The target is a NUDIX hydrolase from Burkholderia.

Target sequence: MSRPDPSDFPVRAVPLAPLTKERATIVCHRNGRVLLVARRQALRWTLPGGMIRRGESALDAAHRELQEETGLVGLDLAYFFYVDGSAKRHHVFVAKLPPAKHARAGREIALCRWVRLDAVSHWPTSAPTQRIARQIATLCEQHVGACVALSSLRASR

Starting minibinder: MSNAEVRSVLREMVSILNGLEETPATRDARRKIKSFLRRTEGQKEPYSKEQMAEAYRLRDQFARVAEAAAQ

This is the structural model for those sequences.
Amino acid sequence: MSRPDPSDFPVRAVPLAPLTKERATIVCHRNGRVLLVARRQALRWTLPGGMIRRGESALDAAHRELQEETGLVGLDLAYFFYVDGSAKRHHVFVAKLPPAKHARAGREIALCRWVRLDAVSHWPTSAPTQRIARQIATLCEQHVGACVALSSLRASR
Amino acid sequence: MSNAEVRSVLREMVSILNGLEETPATRDARRKIKSFLRRTEGQKEPYSKEQMAEAYRLRDQFARVAEAAAQ
Repeated sequence: MSRPDPSDFPVRAVPLAPLTKERATIVCHRNGRVLLVARRQALRWTLPGGMIRRGESALDAAHRELQEETGLVGLDLAYFFYVDGSAKRHHVFVAKLPPAKHARAGREIALCRWVRLDAVSHWPTSAPTQRIARQIATLCEQHVGACVALSSLRASR
Repeated sequence: MSNAEVRSVLREMVSILNGLEETPATRDARRKIKSFLRRTEGQKEPYSKEQMAEAYRLRDQFARVAEAAAQ
């Protein structure tokens, strides 16, 4: 029962950016697919996630947002990296879903869909979602056999 | 969402559908999106709730078609 080794992932220098709001964003994956959500009043698809509240850790926000948006609870979340959008910093967590768990559209979510990692750019997704998906794909290609947390996505190579 | 942003995303969906294997489902989804774009061409007023509901239904239909094509 080993956890992903943080050294298996690039540690990026923090971009020189203005003050940004902070979000927890989660890459849930199973069978080579990642979970995307369509918010009720949005036309673009995004990864599950949301703002980190005052006094809340990024990890706690990730668990809370998954429960609120998808009904998923009890997942092992591994912190991987952050990316900066135009006004927001996304702290990116990864979780492999067990076969028995099912995502359901929660409050303010119209639909949940499982989309192949390489197809994310072929959906009208948000720019942060596309950047995160590309970075995950790069890690999958560069870390052959090293990271259990990405194993469902690597198997599709 | 501004009207321009809505139209931009819908055009993106049409472009994506054009790149998929043609089926009755892809043809129907594309036809409905193009119909919306044609019927709303030149509209300056923000899209009504009914128009936005239609746009959301087009998003959902697109997702079903695109998901099926990826399988």

Nothing here has been tested at the bench, so every structure and every effect on binding is a prediction.

## Mutant 1

Problem: The template, the best design so far, begins as the starting minibinder. Its E12, in helix 1, forms a salt bridge with target R44 and rests on P124; its D60, in helix 3, meets target L111. How does it fare with E to M at position 12 and D to N at position 60?

Solution: The mutant ranks far worse. Both new residues keep their nonpolar contacts, but the salt bridge disappears. Losing polarity at 12 may matter, though either edit could be responsible.

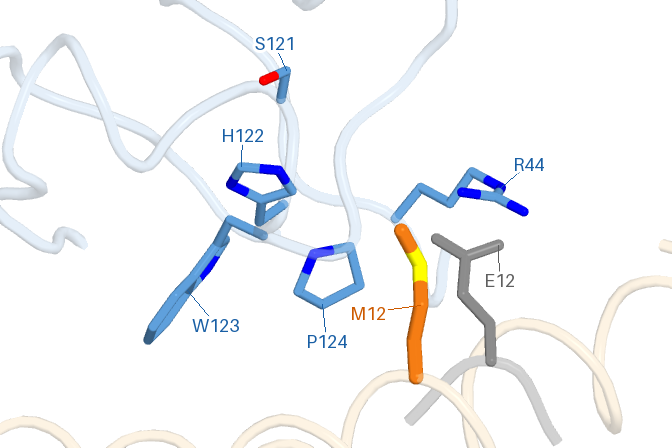
E to M at position 12 near target R44 and P124, with the old side chain gray, the new one orange and target residues blue. Here and below, any dashes link polar atoms that lie close in one sampled model; the text goes by what most predictions agree on, which may be fewer bonds.

## Mutant 2

Problem: Binder F62, in helix 3, lies against target P124. What does F to Y at position 62 do?

Solution: It ranks worse. Y62 also reaches target W123, but binder A63 loses W123 and R59 loses target W45. The added hydroxyl may disturb neighboring packing.

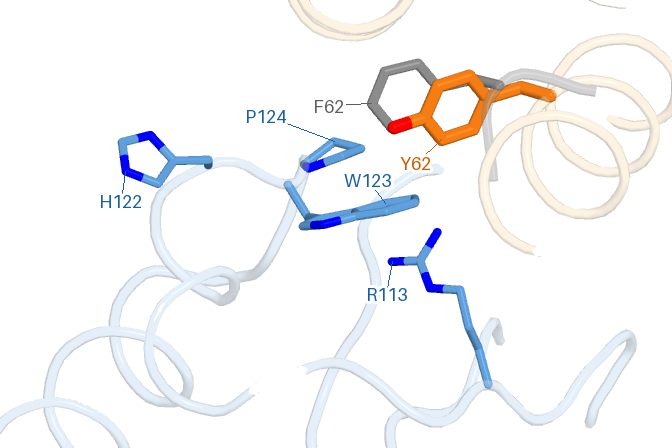
F to Y at position 62, beside target W123 and P124.

## Mutant 3

Problem: The binder's N-terminal M1 contacts target A42 and L43. What follows from M to R at position 1?

Solution: The mutant is inferior by the score. R1 only grazes that target loop, probably because a charged side chain suits the nonpolar patch less well.

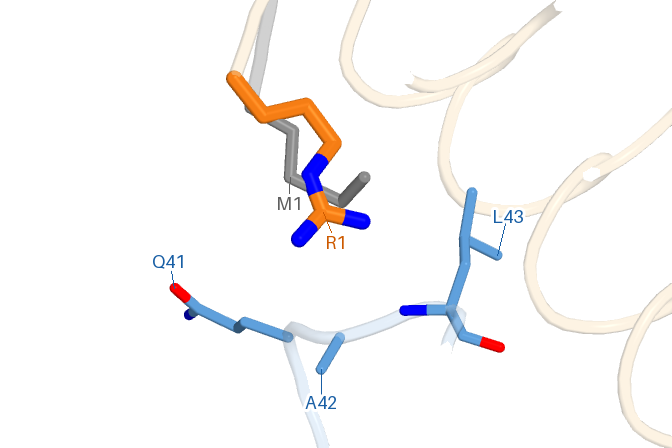
M to R at position 1, near target Q41, A42 and L43.

## Mutant 4

Problem: Binder E12 pairs with target R44, and E67, in helix 3, with target R113. What about E to D at position 12 and E to L at position 67?

Solution: This pair ranks worse. The shorter D12 keeps its bridge but leaves P124, while L67 trades its bridge for packing against target R113 and W123. Either loss could contribute.

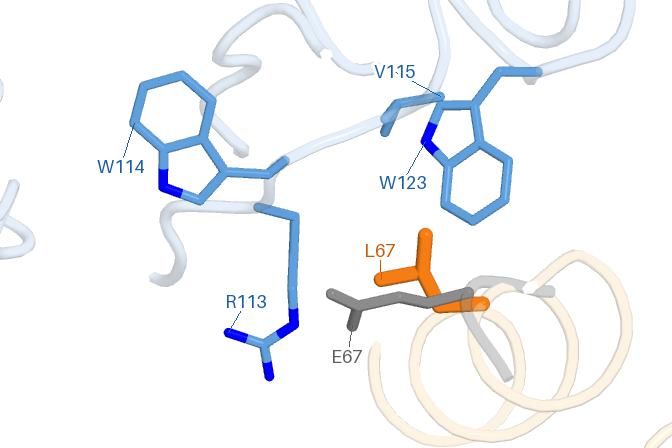
E to L at position 67, near target R113 and W123.

## Mutant 5

Problem: Binder F62 covers target P124, and C-terminal Q71 just brushes target R33. How do F to R at position 62 and Q to L at position 71 compare?

Solution: They rank far worse. R62 leaves P124 and hydrogen-bonds to the target's H122 backbone; L71 finds no lasting partner. Positive charge may be unwelcome on this arginine-rich surface, but neither edit is isolated.

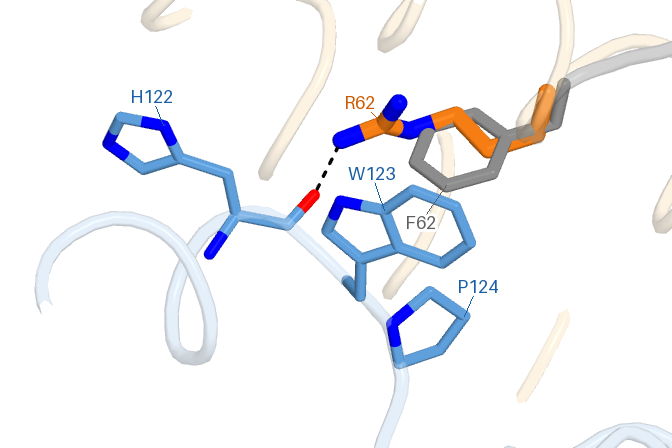
F to R at position 62, near target H122 and P124.

## Mutant 6

Problem: Binder M13, in helix 1, meets target P124, and A66, in helix 3, meets target W123. What comes of M to F at position 13 and A to F at position 66?

Solution: By the score, the result is far inferior. Both rings keep those partners, but binder I16 loses W123, suggesting crowding by one or both.

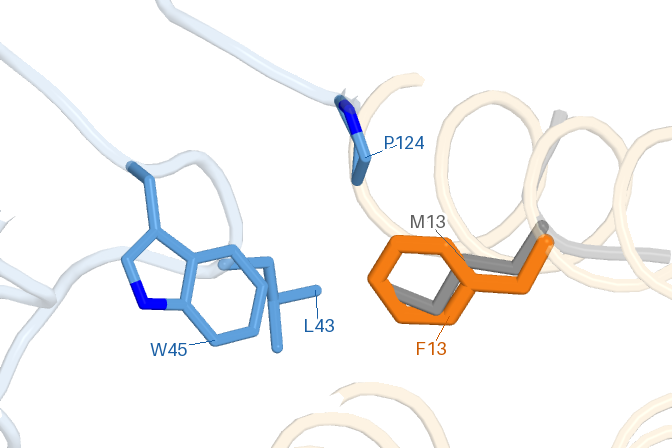
M to F at position 13, near target W45 and P124.

## Mutant 7

Problem: Binder E12 touches target R44 and P124. What happens with E to P at position 12?

Solution: The mutant ranks far worse. P12 only skims target H122, and binder F62 loses P124. Proline lacks a backbone NH and probably distorts helix 1, besides removing the bridge.

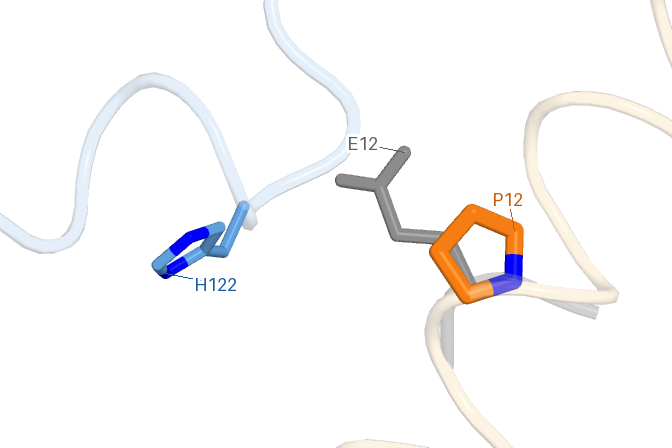
E to P at position 12 near target H122, with the old binder laid onto the new pose.

## Mutant 8

Problem: Binder E12 and E67 bridge to target R44 and R113, respectively. Where do E to L at position 12 and E to Q at position 67 lead?

Solution: They are far inferior by the score. L12 retains P124, and Q67 contacts R113 and hydrogen-bonds to the target's W114 backbone. Both salt bridges vanish, a plausible cost that cannot be divided between the edits.

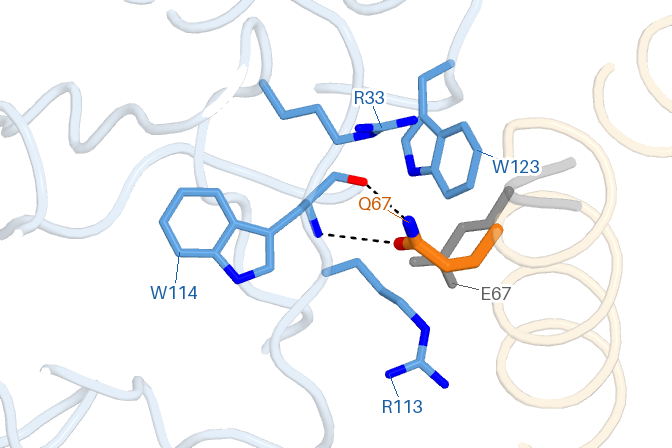
E to Q at position 67, near target R113 and W114.

## Mutant 9

Problem: Binder E12 offers target R44 a charge and P124 a carbon chain. What does E to Q at position 12 do?

Solution: The ranking is about unchanged, and the template stays. Q12 keeps P124 and hydrogen-bonds to the backbone of target H122 and W123. These bonds apparently compensate for the bridge, so charge itself seems dispensable here.

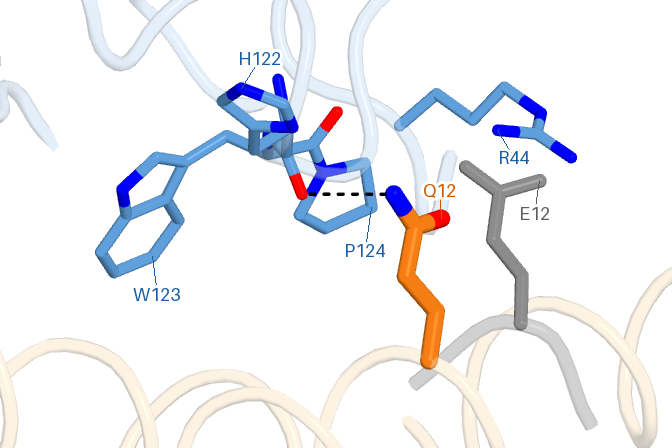
E to Q at position 12, near target R44, H122, W123 and P124.

## Mutant 10

Problem: Binder V6, early in helix 1, touches target L43, and F62 touches target P124. What about V to P at position 6 and F to Q at position 62?

Solution: The mutant ranks about level and is not adopted. P6 keeps L43, while Q62 scarcely reaches P124. Proline may be easier to accommodate near a helix's start, and a ring at 62 seems optional, unless the edits offset each other.

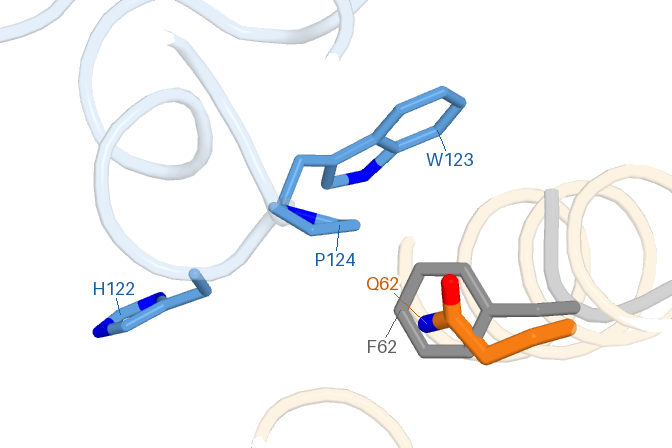
F to Q at position 62, near target P124.

## Mutant 11

Problem: Binder V6 and V9, in helix 1, both meet target L43, and V9 also meets R44. How do V to I at position 6 and V to F at position 9 fare?

Solution: They rank far worse. No reliable binding pose emerges, so the new contacts are unknown. Extra bulk around L43 is a possible cause.

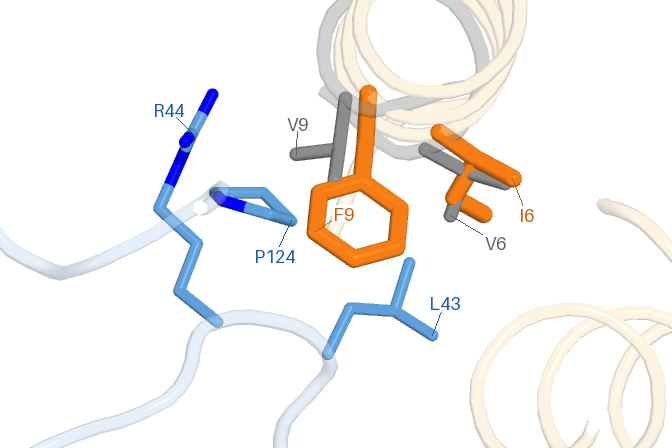
V to I at position 6 and V to F at position 9, with target L43, R44 and P124.

## Mutant 12

Problem: Binder A55, in helix 3, sits against target L43, and Q71 grazes target R33. What follows from A to F at position 55 and Q to E at position 71?

Solution: The pair is far inferior by the score. E71 makes no stable contact. F55 touches L43, but binder Y56 and R59 lose it, hinting that the ring displaces its neighbors.

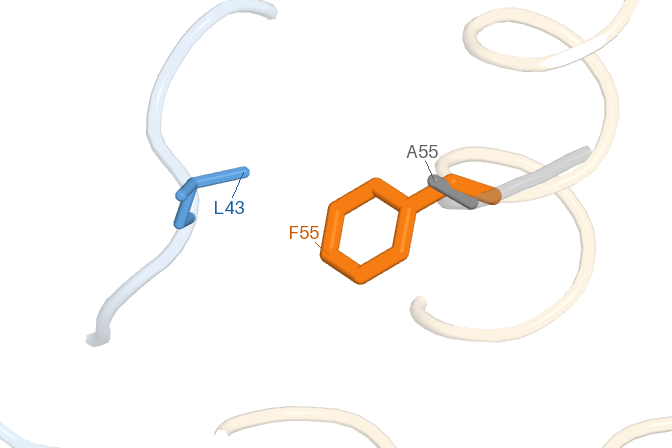
A to F at position 55, beside target L43.

## Mutant 13

Problem: Binder D60 lies against target L111. What is the effect of D to Q at position 60?

Solution: It ranks worse. Q60 still touches L111, so the contacts offer no explanation. Negative charge may help near this basic target.

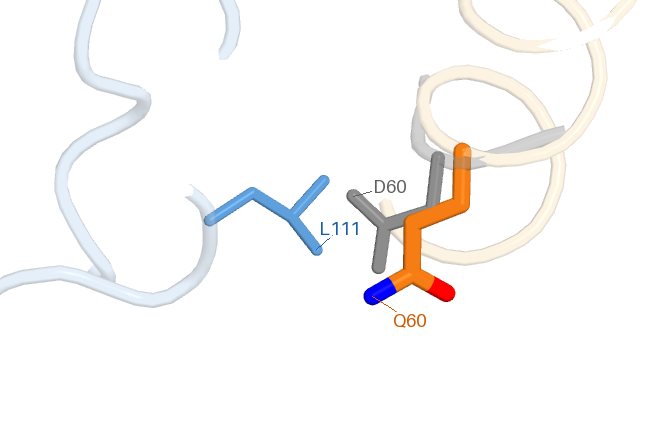
D to Q at position 60, beside target L111.

## Mutant 14

Problem: Binder R59, in helix 3, contacts target A38, L43 and W45 and hydrogen-bonds to the R39 and A42 backbone. Binder A66 meets target W123. What comes of R to D at position 59 and A to G at position 66?

Solution: The mutant ranks far worse, with no trustworthy pose. Aspartate lacks arginine's reach and hydrogen-bond donors, and glycine tends to loosen helices; either could be to blame.

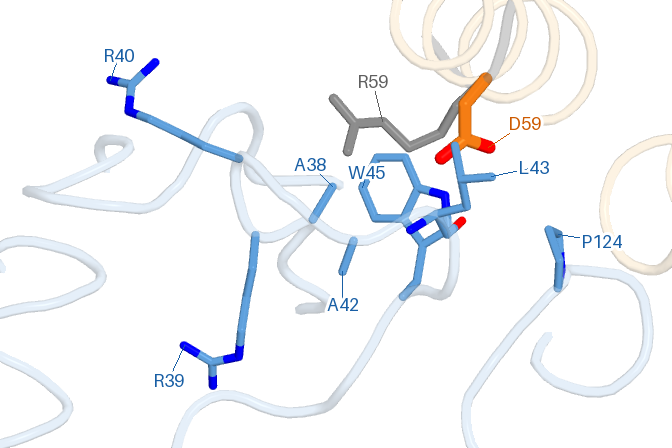
R to D at position 59 near target R39, A42, L43 and W45, with the mutant laid onto the template's pose.

## Mutant 15

Problem: Binder A55 touches target L43, and F62 target P124. How do A to F at position 55 and F to M at position 62 compare?

Solution: The score finds them far inferior. Each keeps its partner, but binder V9 and Y56 lose L43, and M13 loses P124. The resemblance to mutant 12 points toward crowding by F55, without clearing M62.

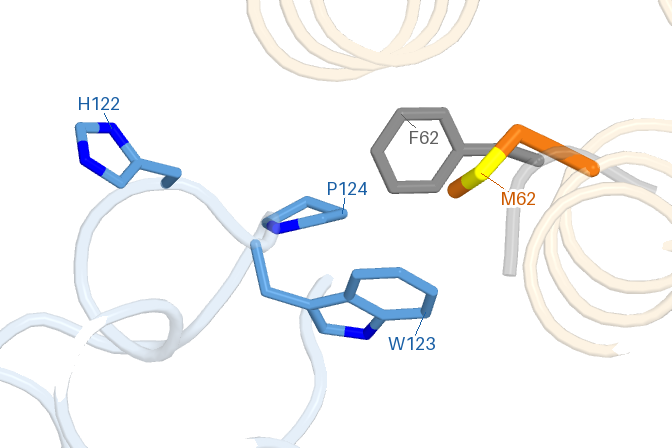
F to M at position 62, near target W123 and P124.

## Mutant 16

Problem: In helix 3, binder R64 only brushes target R113, and A70 target R116. What happens with R to E at position 64 and A to E at position 70?

Solution: The mutant ranks better and becomes the template. E64 remains peripheral, while E70 forms a salt bridge with target R33 and leans on R116. The bridge and a more negative binder may both help, though the edits are not separated.

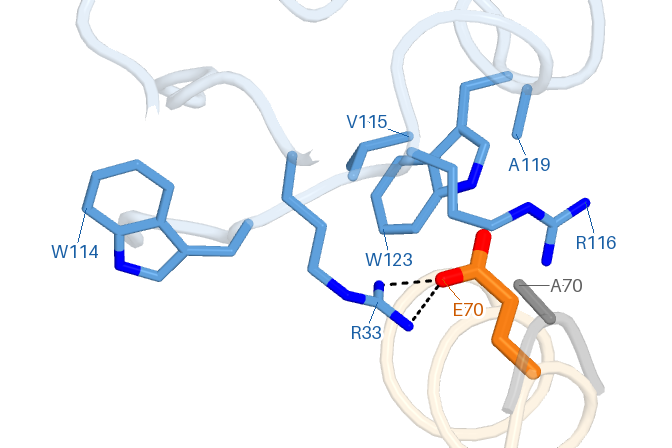
A to E at position 70, near target R33 and R116.

## Mutant 17

Problem: In this template, binder E12 meets target R44 and P124, and F62 meets target W123 and P124. What about E to I at position 12 and F to W at position 62?

Solution: They rank worse. I12 keeps P124 without the bridge, and W62 keeps its partners, but binder M13 and I16 lose their hold on that target loop. Lost polarity or added bulk could explain it.

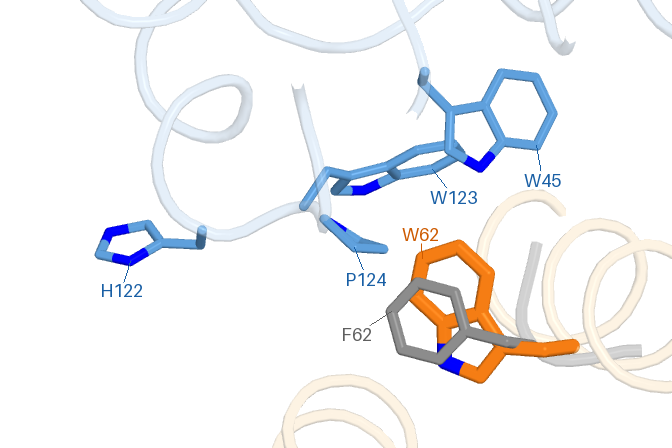
F to W at position 62, beside target W123 and P124.

## Mutant 18

Problem: Binder L58, in helix 3, has no persistent target contact. What does L to F at position 58 do?

Solution: It is superior by the score and is carried forward. F58 also stays clear of the target, though binder E67 now rests against target R113. The contacts hardly explain the gain; improved packing within the binder is one possibility.

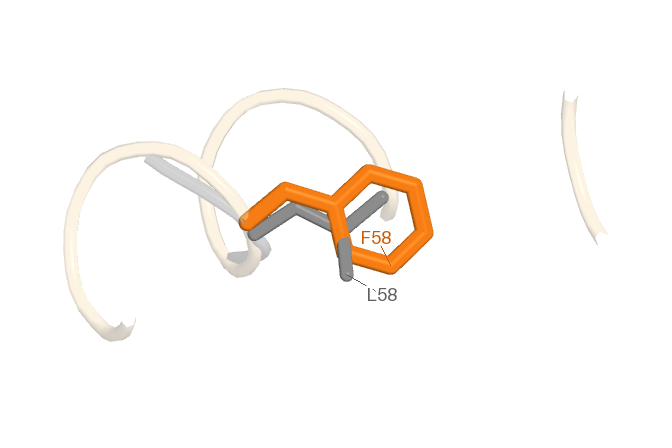
L to F at position 58, with no target residue close enough to draw.

## What the target favors

The best design combines L to F at position 58, R to E at position 64 and A to E at position 70. It ranks far better than the start, and its interface is predicted with confidence.

Final minibinder: MSNAEVRSVLREMVSILNGLEETPATRDARRKIKSFLRRTEGQKEPYSKEQMAEAYRFRDQFAEVAEAAEQ

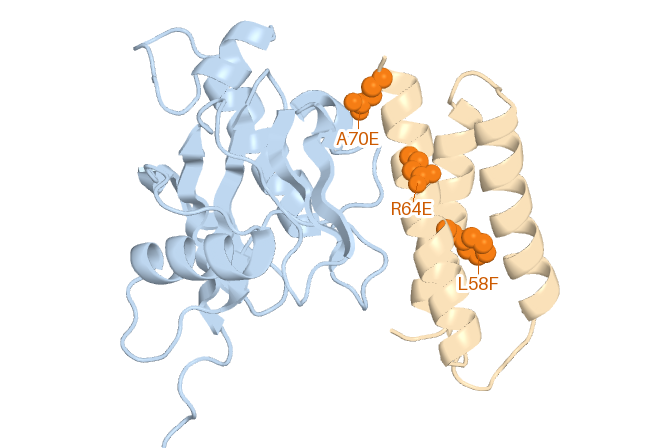
The final complex, with the target pale blue, the binder pale orange and the changed side chains as orange spheres.

The predictions favor close packing around two target loops. Near target L43, keep binder M1, compact residues at 6, 9 and 55, Y56, and the long, hydrogen-bonding R59. Near target W123 and P124, keep binder M13, I16, F62 and the small A63 and A66. Position 12 appears to need a long polar side chain, E or Q.

Acidic residues at binder positions 60, 64, 67 and 70 seem to suit this basic surface, with E67 and E70 pairing with target R113 and R33. Behind the interface, F is favored over L at 58.

The predictions discourage proline at 12, arginine at 1, glutamine at 60 and tyrosine at 62. Evidence against nonpolar replacements at 12, and large rings at 9, 13, 55 and 66, comes from paired edits and is less certain.